# An antibody Fv against a TetR family protein

The target is a Streptomyces protein containing the C-terminal domain of a TetR family transcriptional regulator.

Target sequence: MQDQRLRETHTGRVDDPREKLLAIFTAVIEETGLPTFRGCPMLNTHTEFPDPQHPANRVAVTHEQRVRQWMRDLAADARAADPEQLADDLLLVLNGVYVTATVLGPQGPAQRAGELARRLIRTACDEPGRP

Starting Fv: VH: EVQLVQSGAEVKKPGASVKVSCKASGYTFTSYSMYWVRQAPGQGLEWIGEIIPADDLTNFNEKFKSRATLTVDTSTSTAYLELSSLRSEDTAVYYCARGFFFSYWGQGTLVTVSS VL: DIQMTQSPSSLSASVGDRVTITCKASQNIGSDLAWFQQKPGKAPKGLIYSAKLLQSGVPSRFSGSGSGTDFTLTISSLQPEDFATYYCQQNSGVEVTFGQGTKVEIK

The site centers on a helical stretch from R58 to D77, flanked by D15 and K20. Binder residues carry H: (heavy) or L: (light) and are numbered sequentially along each chain; target residues have no prefix. All structures and binding effects here are computed, not observed.

## Heavy-chain contacts along the helix

Round 1 tests H:S33Y in CDR-H1, where the serine rests against Q69. The variant is dropped, being predicted to bind far worse. It has no reliable modelled placement; a tyrosine ring probably needs more room than this position offers.

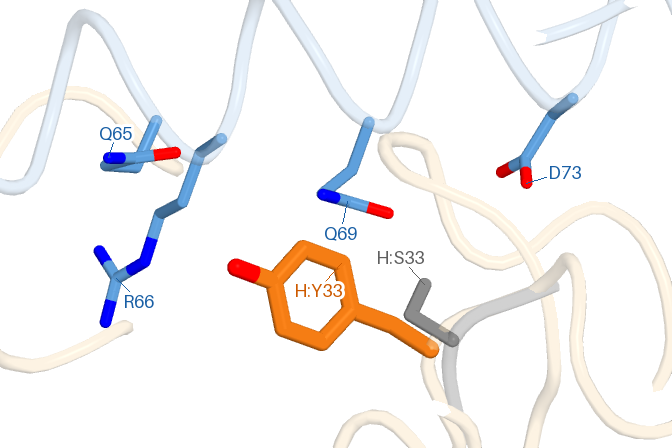
H:S33Y near Q65, R66, Q69 and D73, with the old side chain gray, the new one orange and target residues blue. Dashes in these pictures mark polar contacts in a single prediction; a bond that most other predictions lack is treated as absent in the text.

Round 2 combines H:Y32I + L:Y49W + L:L53R. H:Y32 lies against D73, A76 and D77 and hydrogen-bonds to D77, L:Y49 meets K20, and L:L53 grazes A23 and I24. Following these edits, the binder is expected to bind less tightly. H:I32 keeps D73 and A76 but loses D77, L:W49 adds A23, and L:R53 only skims it. The pose shifts, giving H:S33 hydrogen bonds to D73 but breaking the one from L:V94 to R66. Losing D77 is a plausible cost, though not isolated.

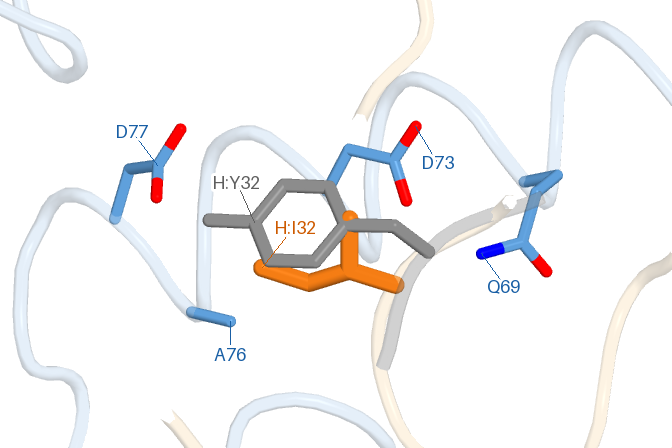
H:Y32I beside Q69, D73, A76 and D77.

Round 3 makes H:A54K + H:D55N + H:F101W. In CDR-H2, H:A54 touches R72 and H:D55 forms salt bridges with R68 and R72; in CDR-H3, H:F101 contacts W70 and L74. Under these edits, predicted affinity falls steeply, and the pose is uncertain. Removing an acid and adding a lysine beside arginines is probably unfavorable, and the larger tryptophan may also contribute.

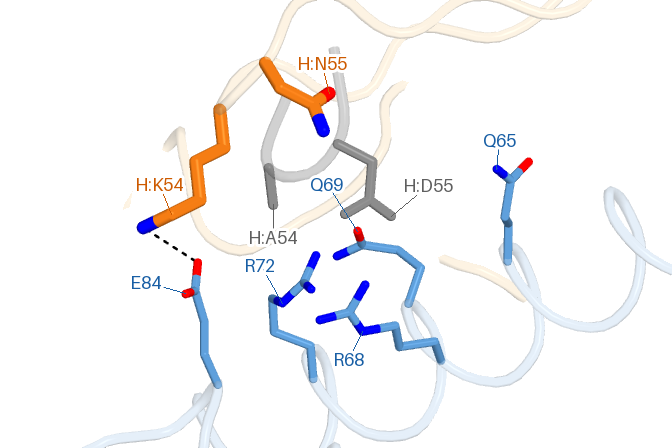
H:A54K and H:D55N near Q65, R68, R72 and E84.

Round 4 is H:I52V + H:R98L + L:E95D. H:I52 leans on Q69, H:R98 forms a salt bridge with D77, and L:E95 brushes R66. The combination is predicted to be strongly destabilizing for binding and yields no dependable complex. Leucine cannot replace the charge pairing with D77, a likely cause, although the shorter neighbors of Q69 and R66 may matter too.

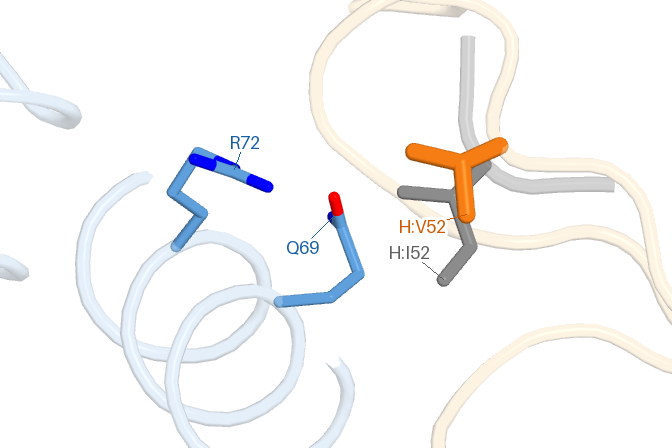
H:I52V near Q69 and R72, with the variant laid onto the earlier pose.

Round 5 introduces H:Y32L + H:N59D + L:L54M. Besides the tyrosine bonded to D77, these replace marginal contacts: H:N59 with T62 and R66, and L:L54 with V14. With them included, the binder is expected to fall far short of the best design so far. Its placement is unresolved, but leucine, like isoleucine, cannot hydrogen-bond to D77 through its side chain.

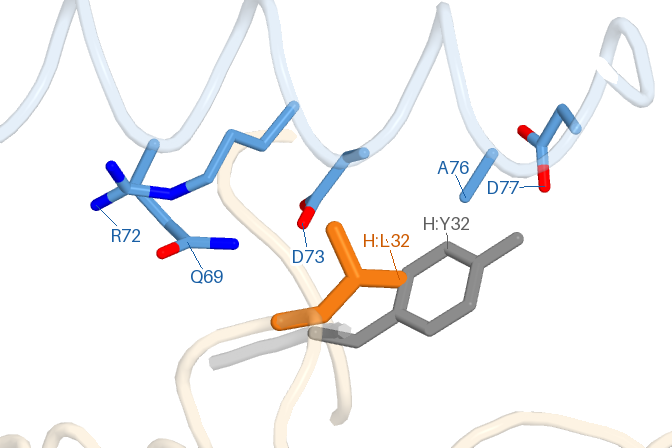
H:Y32L near Q69, D73, A76 and D77, with the variant laid onto the earlier pose.

## CDR-L2 and the heavy-chain loops

Round 6 tests L:K52R, at a CDR-L2 position without persistent target contact. Introduced into the binder, it leaves predicted affinity about the same and is not kept. The arginine also finds no lasting partner.

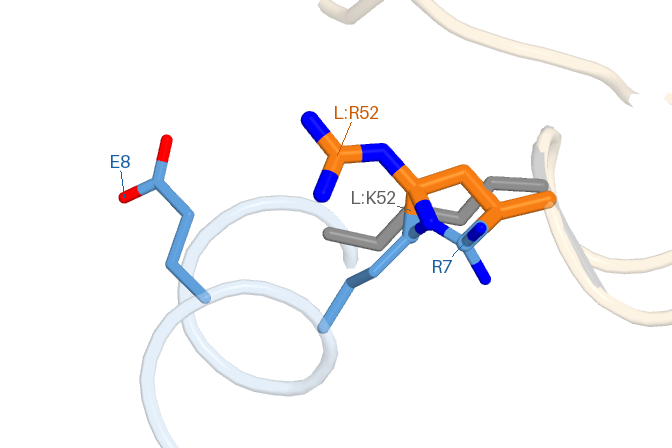
L:K52R with R7 and E8, the old binder laid onto the new pose.

Round 7 combines H:S31D + H:N59I + L:S92D. The H:S31 backbone hydrogen-bonds to Q69, H:N59 skims T62 and R66, and L:S92 skims M42 and H63. The variant shows no clear predicted gain or loss and is set aside. H:D31 keeps the backbone bond and reaches A76, H:I59 settles against R66, and L:D92 loses touch with the target. In the shifted pose, L:N91 bonds to R66 while L:V94 leaves T62, so gains and losses may cancel.

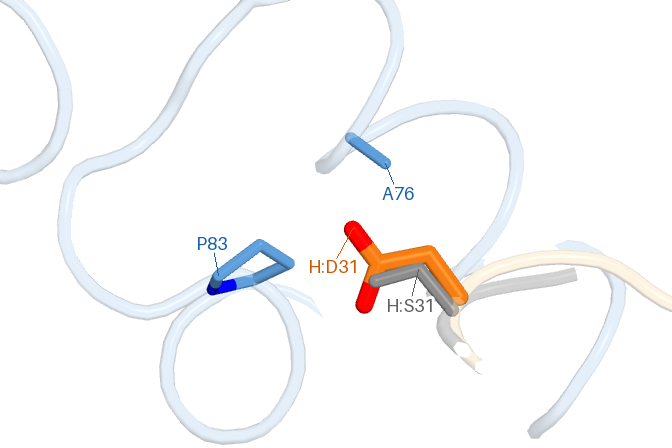
H:S31D with A76 and P83.

Round 8 makes H:Y32F + L:A51G + L:G93E. H:Y32 bonds to D77, L:A51 has no regular contact, and the L:G93 backbone bonds to R66. Following these edits, binding is predicted to be much weaker. H:F32 retains D73 and A76 but, lacking the hydroxyl, loses D77, while L:E93 only grazes R66. The pose moves: L:N91 gains a bond to R66, but L:V94 loses R66 and V59, and H:A54 leaves R72. An acid near an arginine apparently does not compensate for the lost hydrogen bonds.

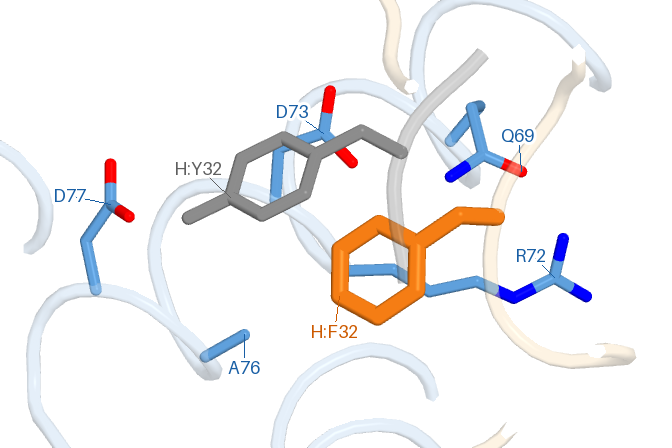
H:Y32F beside Q69, D73, A76 and D77.

Round 9 is H:D55N + H:F101Y + L:V96P, altering the partner of R68 and R72, the ring against W70 and L74, and a valine just reaching R66. Computed affinity drops sharply, with no trustworthy pose. As in round 3, the acid is neutralized and H:F101 enlarged, so these effects cannot be separated. Proline may also distort CDR-L3.

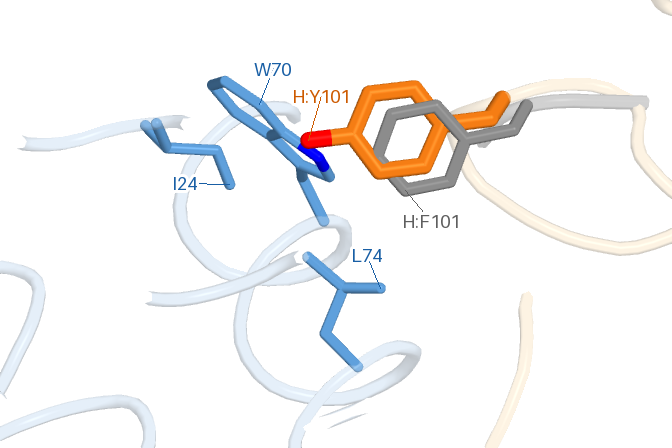
H:F101Y near I24, W70 and L74, with the variant laid onto the earlier pose.

Round 10 tests L:K52S, again replacing the lysine that makes no stable contact. The edit is predicted to be neutral for binding and is not retained. Serine also stays clear of the target, suggesting that neither length nor charge matters much here.

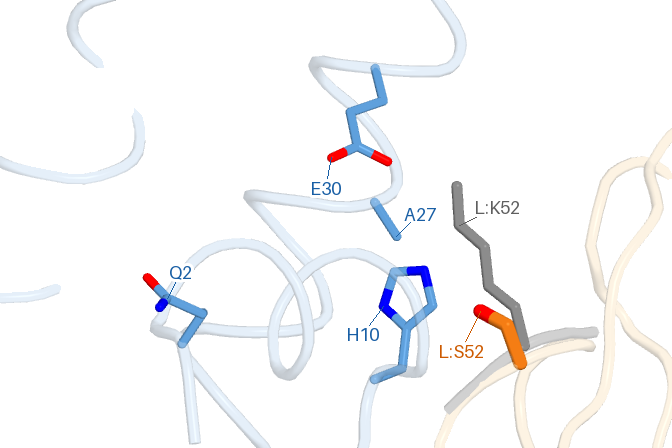
L:K52S with Q2, H10, A27 and E30.

## CDR-L3 and the surrounding loops

Round 11 makes L:N91T in CDR-L3, where the asparagine lightly touches H63 and R66. With this edit, the binder is expected to outbind the best design so far, and it is carried forward. L:T91 contacts W70 and its backbone hydrogen-bonds to R66. The branched, methyl-bearing side chain probably fits the tryptophan better than an amide does.

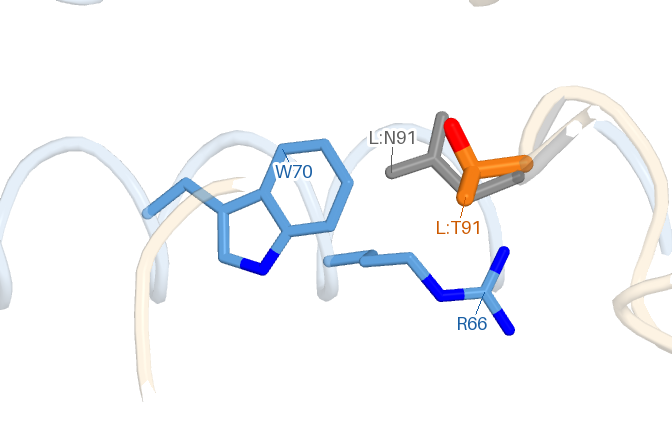
L:N91T beside R66 and W70.

Round 12 adds H:S31D + H:F101T + L:V96I. H:S31 bonds through its backbone to Q69, H:F101 now rests only on W70, and L:V96 grazes R66. Together, the edits improve predicted affinity, and all are kept. H:D31 adds A76, H:T101 largely withdraws from W70, and both L:I96 and H:F100 lie against R66. Meanwhile L:Y49 leaves K20, L:D32 loosens against H63, and L:T91 loses its R66 bond. Closer packing around R66 may outweigh these losses, but no edit can be credited alone.

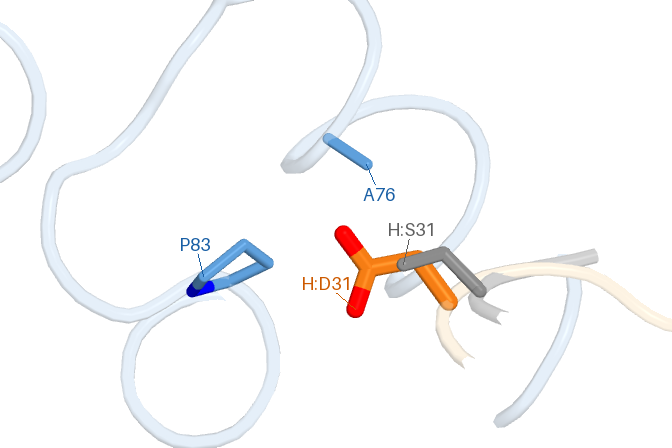
H:S31D with A76 and P83.

Round 13 combines H:Y32H + L:D32S + L:S50A. H:Y32 still bonds to D77, L:D32 hydrogen-bonds to H63, and L:S50 brushes W70. The variant is predicted to bind about as well and is not adopted. H:H32 gives up A76 and D77 but hydrogen-bonds to D73, while L:S32 and L:A50 only skim H63 and W70, respectively. Unlike the nonpolar replacements, histidine can still bond to an aspartate, which may explain the tolerance.

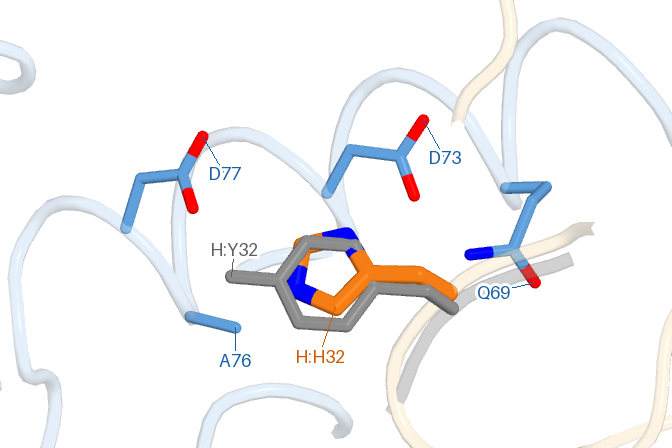
H:Y32H beside Q69, D73, A76 and D77.

Round 14 is H:P53I + H:T58I + L:S92T. Neither CDR-H2 residue contacts the target consistently, and L:S92 grazes M42, V59 and H63. Following these edits, the binder is predicted to bind more tightly, and they are kept. The edited positions gain no contacts, so they do not directly explain the result. H:I52 now reaches Q65 and L:T91 regains its R66 bond, hinting at small loop adjustments.

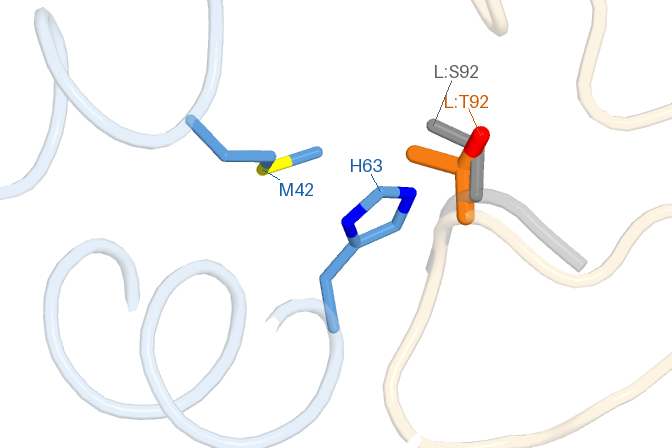
L:S92T beside M42 and H63.

## The final complex and the target's preferences

The best design overall carries H:S31D + H:P53I + H:T58I + H:F101T + L:N91T + L:S92T + L:V96I. It has a confidently modelled interface and is predicted to bind far better than the start.

Final Fv: VH: EVQLVQSGAEVKKPGASVKVSCKASGYTFTDYSMYWVRQAPGQGLEWIGEIIIADDLINFNEKFKSRATLTVDTSTSTAYLELSSLRSEDTAVYYCARGFTFSYWGQGTLVTVSS VL: DIQMTQSPSSLSASVGDRVTITCKASQNIGSDLAWFQQKPGKAPKGLIYSAKLLQSGVPSRFSGSGSGTDFTLTISSLQPEDFATYYCQQTTGVEITFGQGTKVEIK

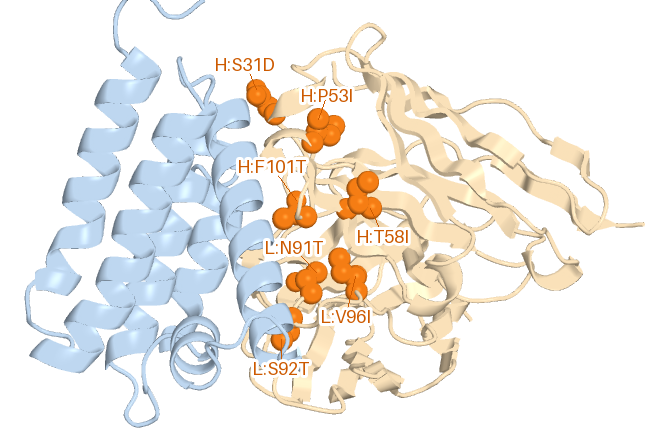
The final complex, with the target pale blue, the binder pale orange and changed side chains as orange spheres.

The predictions favor surrounding R66 with an acid at H:E50, backbone hydrogen bonds from L:T91, L:G93 and L:V94, and nonpolar contacts from L:I96 and H:F100, which also covers W70. Threonine at L:91 is the only gain shown by a lone edit. Further along the helix, they favor complementary charges, with H:D55 facing R68 and R72 and H:R98 facing D77, plus a hydrogen-bonding ring at H:32.

Bulk at H:33 is disfavored. So, on the evidence of combined edits only, are neutralizing H:D55 or H:R98, nonpolar residues at H:32, larger rings at H:101 and glutamate at L:93. An aromatic residue appears unnecessary at H:101, and L:52 tolerates both long basic and small polar side chains.